Tuning a minibinder against a pectinesterase inhibitor domain

The target was a pectinesterase inhibitor domain-containing protein from Asteroideae.

Target sequence: MKITKWEAAVLKDCVEDIKDTMDEITSSIKEISRIPKSADKSFAISNAQTWTSSAITDENSCLDGFSDGKVNPIIKQKITDIIVDLARVSSNALTEEFRSSGAD

Starting binder: MKEKVKKLIEEAKEFKEEAKGKNPAPDILAGEILILLELIAFFKNDLLPNNEGGDIEELIEQSEELKEEIKEVKEKV

Folding the sequences together gives this model.
């Protein structure tokens, strides 16, 4: 599929957002993996929540880049569908983190 | 390169099946890898096939790191 220079620039910015997303999810996972051995489990859970929330923010930043209307609607729709699914799964992970920190 | 991403998707599907258990977190996180690989495949195969592929290769490497980190969570069931 041939894309314009403007579309390529928007996509490159989104690639950077997804790199940040992966780093943030990795950091969240590292905090979760330390919970069994942590002396302060609530701190580790809180850190994991912060990282996952940051990841969701960066996923949405990618979507915001497509709001300017300079991108082919077919490309925009496909990326939107994928990012919405990604954000939904990230939110499910965040919900599980809250359960770990919440009620017995 | 198309075959590399396709193989990674198949491996992530197998990993997701292995991650299923009492703790839902590994299964949820493996699903995240599958969606990320779907996005990477769209970028590489459909949108940026002739671009300087360094950034896309970096995403692929990050997906492997994610898989390794999820294995640690799974082991702490």
């Amino acid at each position: 599929m041939k894309i314009t220079k403007w579309e390529a620039a928007v996509l490159k910015d989104c690639v950077e957002d997804i790199k940040d997303t992966m780093d943030e999810i990795t950091s969240s996972i590292k905090e979760i993996s330390r919970i069994p051995k942590s002396a302060d489990k609530s701190f580790a859970i809180s850190n994991a929540q912060t990282w996952t929330s940051s990841a969701i923010t960066d996923e949405n930043s990618c979507l915001d880049g497509f709001s300017d209307g300079k991108v082919n609607p077919i490309i925009k729709q496909k990326i939107t569908d994928i990012i919405v699914d990604l954000a939904r799964v990230s939110s499910n992970a965040l919900t599980e983190e809250f359960r770990s920190s919440g009620a017995d | 390169m198309k075959e590399k991403v396709k193989k990674l998707i198949e491996e992530a599907k197998e990993f997701k099946e292995e991650a299923k258990g009492k703790n839902p977190a590994p299964d949820i996180l493996a699903g995240e890898i599958l969606i990320l690989l779907e996005l990477i495949a769209f970028f590489k195969n459909d949108l940026l096939p002739n671009n300087e592929g360094g950034d896309i290769e970096e995403l692929i490497e990050q997906s492997e790191e994610l898989k390794e980190e999820i294995k640690e969570v799974k082991e702490k069931v």

All structures and binding outcomes here were predicted from computer models, not measured.

The first mutant combined L29W, L47W, L66I and V73I. In binder helix 2, Leu29 touched target Ile29 and Ala93, and Leu47 touched target Leu11 and Ile75. In helix 3, Leu66 lay against target Met22, Ile25 and Thr26, and Val73 against target Ser33. The variant was predicted to bind far less strongly than the starting design. It had no reliable docked structure, so the cause was unclear, though the bulky tryptophans may have crowded the interface.

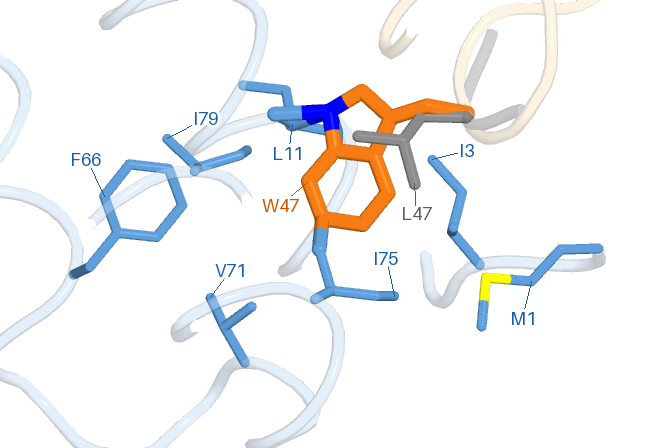
L47W near target Leu11, Ile75 and Ile79, with the old side chain in gray, the new one in orange and target residues in blue. Here and below, any dashes link polar atoms that lie close in one sampled model; a bond that most other predictions lack is treated as absent in the text.

L47F and L66A changed two of the same leucines, one beside target Leu11 and the other beside target Met22. Introduced into the binder, they gave a lower predicted affinity. Phe47 kept the old contacts and added target Met1, but Ala66 only grazed target Thr26. The lost hydrophobic packing at position 66 was a plausible cause.

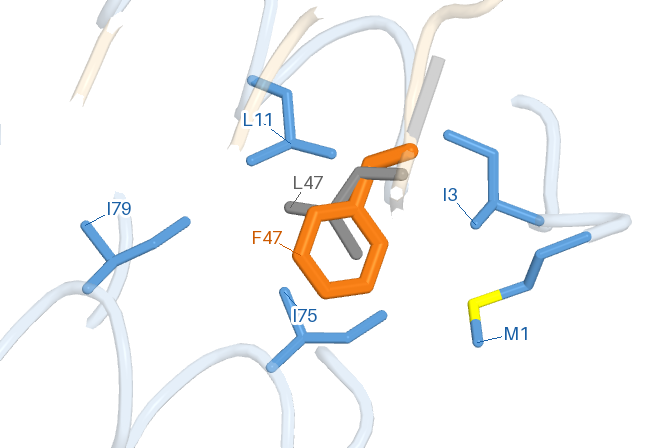
L47F with target Met1, Leu11 and Ile75.

Next came L39D and L66Q. Binder Leu39, in helix 2, rested on target Ile18 and Ile82, and Leu66 covered target Met22 and Ile25. The prediction was a large regression from the starting design, with no dependable binding geometry. Burying polar groups against greasy side chains costs them their water, which may explain it.

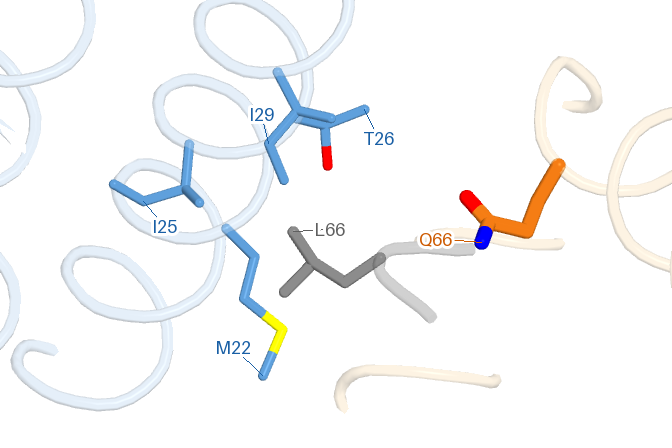
L66Q laid onto the earlier pose, with target Met22, Ile25 and Thr26.

P24N and E38S altered helix 2, where Pro24 touched target Glu96 and Glu38 leaned on target Ile82. This variant was predicted to bind less strongly. Asn24 hardly reached its partner, Ser38 made no lasting contact, and binder Ile35 slipped off target Asp85 and Val89. Packing seemed to have thinned along the helix.

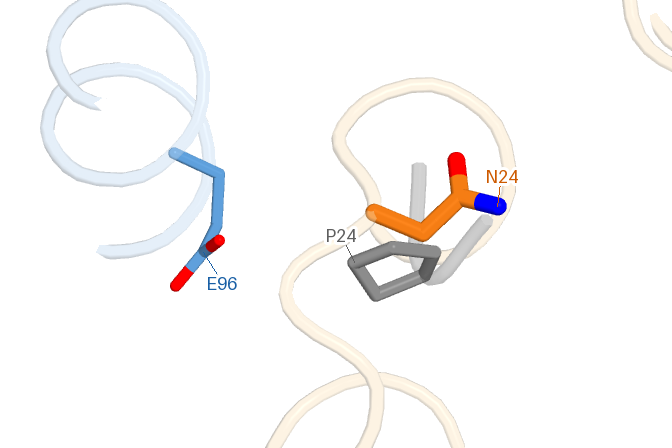
P24N beside target Glu96.

Another mutant carried I35L, E38A, L66F and K76I. Binder Ile35 spanned target Asp85, Leu86 and Val89, Glu38 met target Ile82, Leu66 sat by target Met22, and Lys76 brushed target Ser33 and Pro36. Together the substitutions compromised the modelled affinity. The binder shifted: Ile76 settled against Pro36, but Leu35 kept only Leu86, Ala38 lost contact and Phe66 merely skimmed target Thr26. Being hydrophobic was apparently not enough without the matching shape.

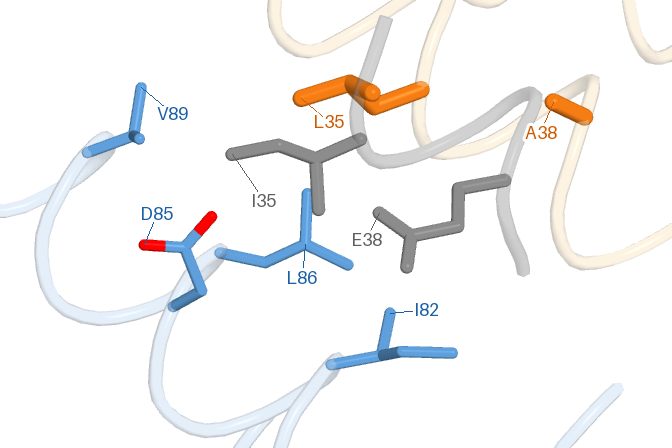
I35L and E38A with target Ile82, Asp85, Leu86 and Val89.

A25L and I28L sat early in helix 2. Ala25 had no regular partner, while Ile28 touched target Asn92, Ala93 and Glu96. The pair was a predicted improvement on the starting design, and became the current lead. Leu25 reached target Ala93, Glu96 and Glu97, and Leu28 added target Val89 to the old contacts. The leucines likely covered more of this target helix, where even glutamates offer nonpolar stems to rest on.

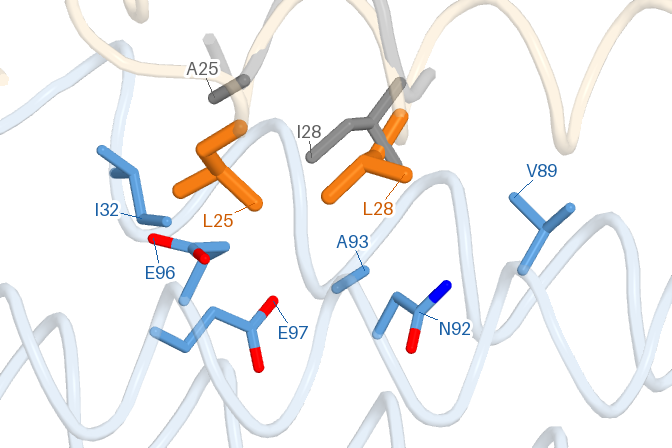
I28L and A25L with target Val89, Asn92, Ala93, Glu96 and Glu97.

F43Q and D46I were made on that new lead. Binder Phe43 nestled among target Leu11, Cys14, Val15 and Ile79, while Asp46 only grazed target Met1. The variant was expected to bind much less strongly. Ile46 found target Ile3, Leu11 and Ile75, but Gln43 retained only Val15. Taking the aromatic ring out of a hydrophobic patch seemed to outweigh any gain nearby.

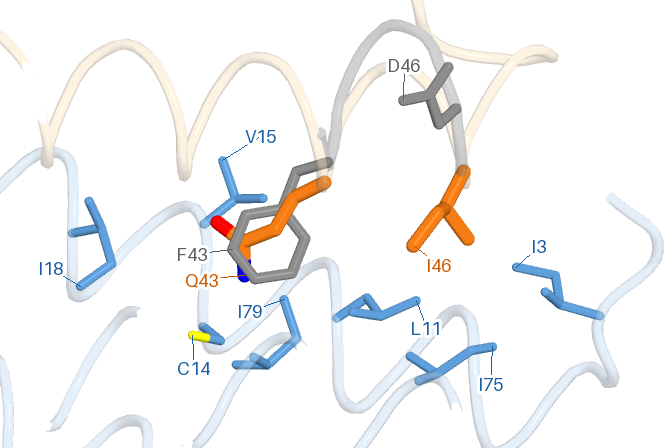
F43Q and D46I with target Ile3, Leu11, Cys14, Val15, Ile75 and Ile79.

L29Q, L39I, F43W and L47Y all fell in helix 2. Binder Leu29 touched target Ile29, Leu39 touched target Ile18, Ile82 and Ile83, and Phe43 and Leu47 shared target Leu11. With these substitutions, predicted affinity was severely compromised. No credible complex emerged, leaving both the larger rings and the polar glutamine as suspects.

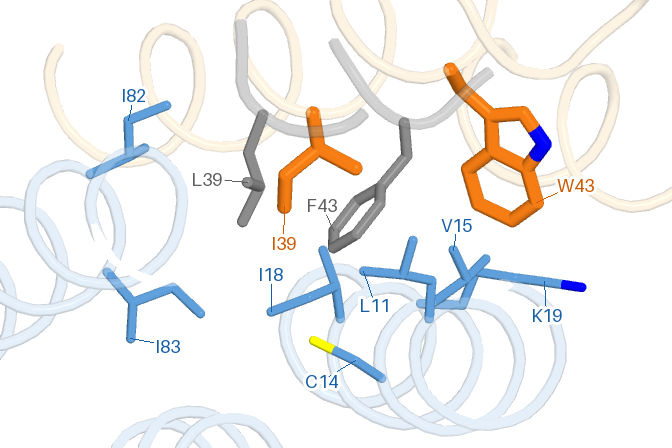
F43W and L39I laid onto the earlier pose, with target Leu11, Val15, Ile18 and Ile82.

L25S and L47I replaced the binder leucine on target Ala93, Glu96 and Glu97 and the one on target Leu11 and Ile75. The model put this mutant far behind the current lead and could not place it with confidence. Serine is short and polar, and isoleucine branches close to the backbone, so packing may have suffered at both ends of helix 2.

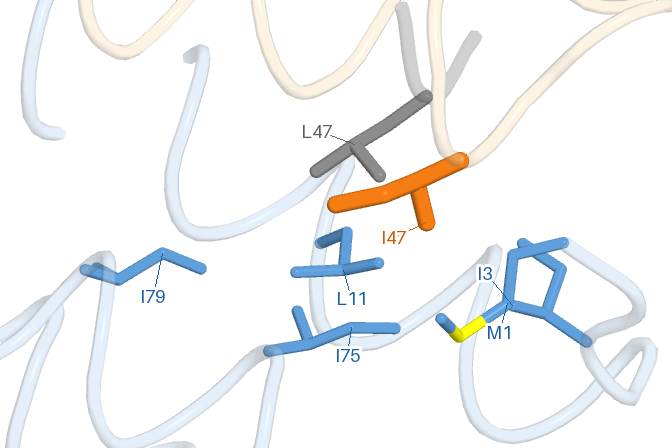
L47I with target Leu11, Ile75 and Ile79.

L29F and V77L followed. Binder Leu29 touched target Ile29, and Val77, at the chain's end, brushed target Ile32, Lys41 and Ser100. The variant was predicted to bind about as strongly as the current lead and was not kept. Phe29 held the same partner and Leu77 rested on Ile32. The ring seemed to fit without finding anything new.

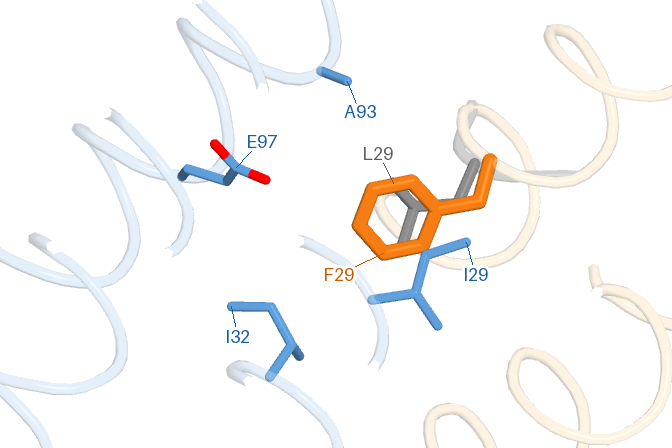
L29F with target Ile29, Ile32 and Ala93.

P24A, I40A, D55E and E65G came together. Binder Pro24 touched target Glu96 and Ile40 touched target Ile18, while Asp55 and Glu65, in helix 3, formed salt bridges with target Lys19 and Lys30 respectively. The computed affinity dropped. Glu55 kept its bridge but lay near the like-charged target Glu16, and the other new residues made no stable contact. The binder moved, drawing Leu25 toward target Ala48 and Thr52, perhaps because the shortened side chains no longer held it in register.

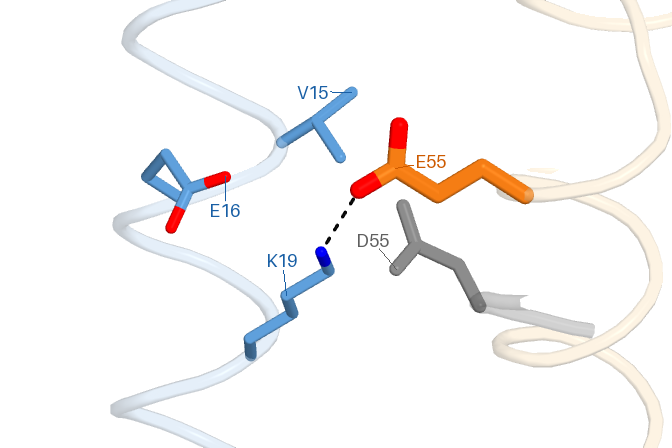
D55E with target Val15, Glu16 and Lys19.

The next mutant had D46I, N50Y, Q62L and S63A. Binder Asp46 grazed target Met1, and Gln62 touched target Met22 and hydrogen-bonded to target Asp23. Neither Asn50, in the loop after helix 2, nor Ser63 had a consistent partner. This was a predicted advance, and it took over as the current lead. Ile46 met target Leu11, Leu62 lay on target Lys19 and Met22, and Ala63 brushed Met22. Tyr50 lay across target Ile3, Lys5 and Ala8, hydrogen-bonding to the Ile3 backbone and, through its own backbone, to target Lys12. The broader footprint likely helped, though no single substitution could take the credit. The presence of D46I here also pointed to F43Q as the earlier liability.

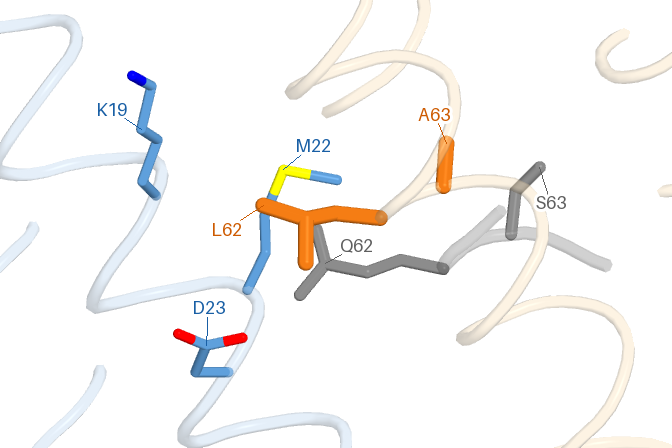
Q62L and S63A with target Lys19, Met22 and Asp23, the old binder laid onto the new pose.

E52Q and D55Y were then tried. Binder loop residue Glu52 just reached target Lys12, and Asp55 touched target Val15 and paired with Lys19, close to the acidic Glu16. The variant was expected to bind about as strongly, so the current lead stood. Gln52 hydrogen-bonded to Lys12, and Tyr55 lay on Lys12 and Val15. These contacts and relief from charge repulsion may have offset the lost salt bridge.

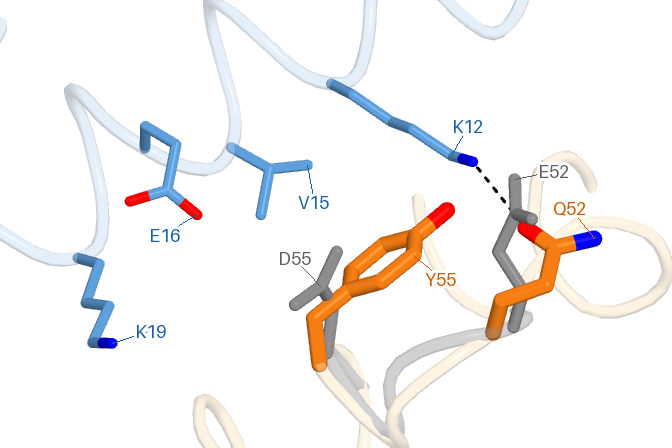
D55Y and E52Q with target Lys12, Val15, Glu16 and Lys19.

L39N and L59A changed the binder leucine on target Ile18 and Ile82 and the helix 3 leucine on target Val15 and Lys19. Introduced together, they gave a far lower expected affinity and no trustworthy docked model. As with aspartate, a polar residue at position 39 likely suited the isoleucines poorly, and alanine may have left a gap at 59.

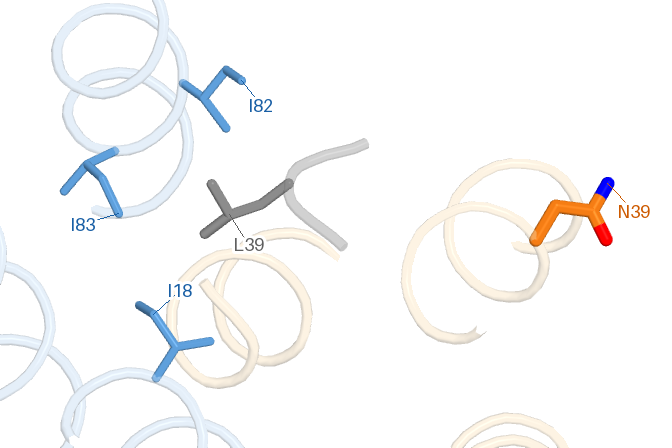
L39N laid onto the earlier pose, with target Ile18, Ile82 and Ile83.

L28A, L39Q, E52D and I70N made up another mutant. Binder Leu28 covered target Val89, Asn92, Ala93 and Glu96, and Leu39 sat on target Ile18 and Ile82. Glu52 and Ile70 lightly touched target Lys12 and Ile29 respectively. The result was a steep predicted regression from the current lead. The binding geometry was uncertain, but removing both well-packed leucines offered a likely explanation.

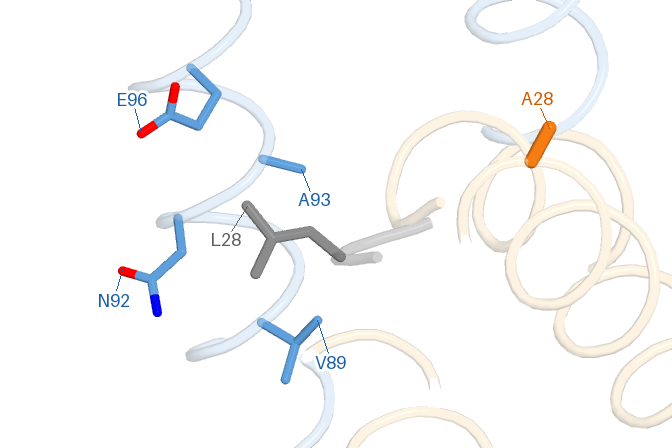
L28A laid onto the earlier pose, with target Val89, Asn92, Ala93 and Glu96.

A12V, in binder helix 1, and V77I, at the tail, changed residues that had no persistent target contact in the current lead. This variant was predicted to bind more strongly, and it became the current lead. Val12 stayed clear of the target and Ile77 only grazed target Ile32. Elsewhere, binder Leu39, Val73 and Lys76 picked up target Ile79, Ile29 and Ser33 respectively. The new side chains' own contacts did not explain the gain.

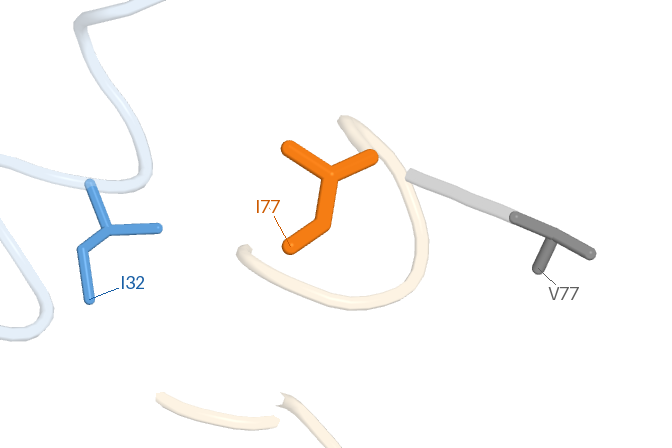
V77I beside target Ile32, the old binder laid onto the new pose.

E32D and L39I sat midway along helix 2. Binder Glu32 touched target Leu86 and Val89 and hydrogen-bonded to Ser90, near the like-charged target Glu59. Leu39 touched target Ile18, Ile79 and Ile82. Modelled affinity was roughly conserved, and the pair was not adopted. Asp32 kept the packing and the hydrogen bond and also bonded to the Ser90 backbone, while Ile39 added target Ile83. Both seemed to preserve the chemistry their sites needed.

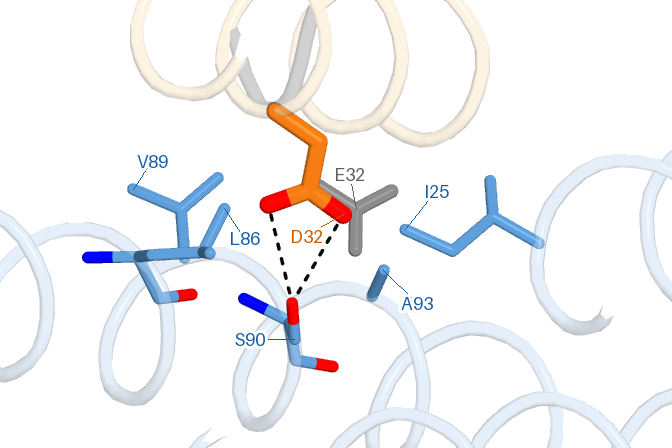
E32D with target Leu86, Val89 and Ser90.

L28Y, F42M, E69Y and I70M were tested together. In helix 2, Leu28 touched target Asn92, Ala93 and Glu96, and Phe42 touched target Ile75, Lys78 and Ile79. In helix 3, Glu69 lay on target Ile29 and Lys30, and Ile70 brushed that same isoleucine. The prediction was a step back from the current lead. Tyr28 and Met70 found nothing new, Tyr69 added target Thr26, and Met42 traded Ile75 for Ile82. Binder Glu38 lost its salt bridge to Lys78, which may have contributed, but the contacts showed no clear culprit.

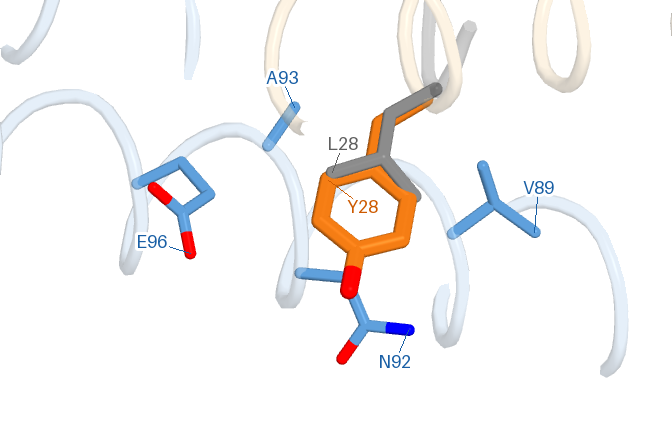
L28Y with target Asn92, Ala93 and Glu96.

D55N and E69A each removed a negative charge from helix 3. Asp55 touched target Val15 and paired with Lys19 near Glu16, and Glu69 lay on target Ile29 and Lys30. The variant was predicted to bind about as strongly, leaving the current lead in place. Asn55 hydrogen-bonded to Lys19 and Ala69 still touched Ile29, suggesting that neither charge was essential.

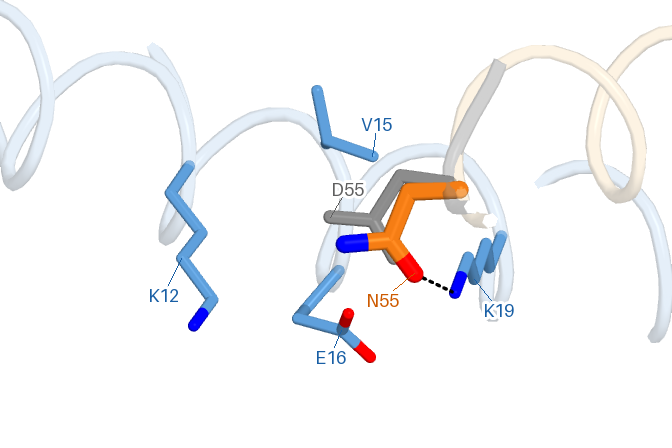
D55N with target Val15, Glu16 and Lys19.

The best design overall carried A12V, A25L, I28L, D46I, N50Y, Q62L, S63A and V77I. It had a confidently modelled interface and was predicted to bind far better than the starting binder.

Final binder: MKEKVKKLIEEVKEFKEEAKGKNPLPDLLAGEILILLELIAFFKNILLPYNEGGDIEELIELAEELKEEIKEVKEKI

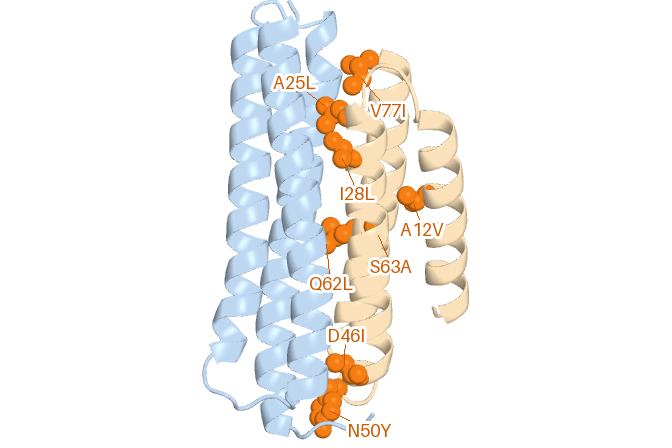
The final complex, with the target in pale blue, the binder in pale orange and side chains that differ from the start as orange spheres.

Substitutions always came in groups, so lessons about single positions remained inferences. The predictions favored a long hydrophobic face on binder helix 2: leucines at 25 and 28 around target Ala93 and Glu96, Ile35 and Leu36 on target Leu86, and leucine or isoleucine at 39 among target Ile18, Ile79 and Ile82. That face continued with Phe42 near target Ile75, Phe43 on target Cys14 and Val15, and Ile46 and Leu47 on target Leu11, followed by a loop tyrosine at 50 over the target's N-terminus. On helix 3, they favored leucines at 59, 62 and 66, running from target Val15 past Met22 to Thr26.

Polar residues had a place too, with glutamate or aspartate at binder position 32 hydrogen-bonding to target Ser90, and binder acids facing target Lys19, Lys30 and Lys78, although the charges at 55 and 69 appeared dispensable. The predictions argued against polar side chains at binder positions 39 and 43, against shrinking the leucines at 25, 28, 59 and 66, and against replacing Leu47 or Leu66, even with other hydrophobic residues.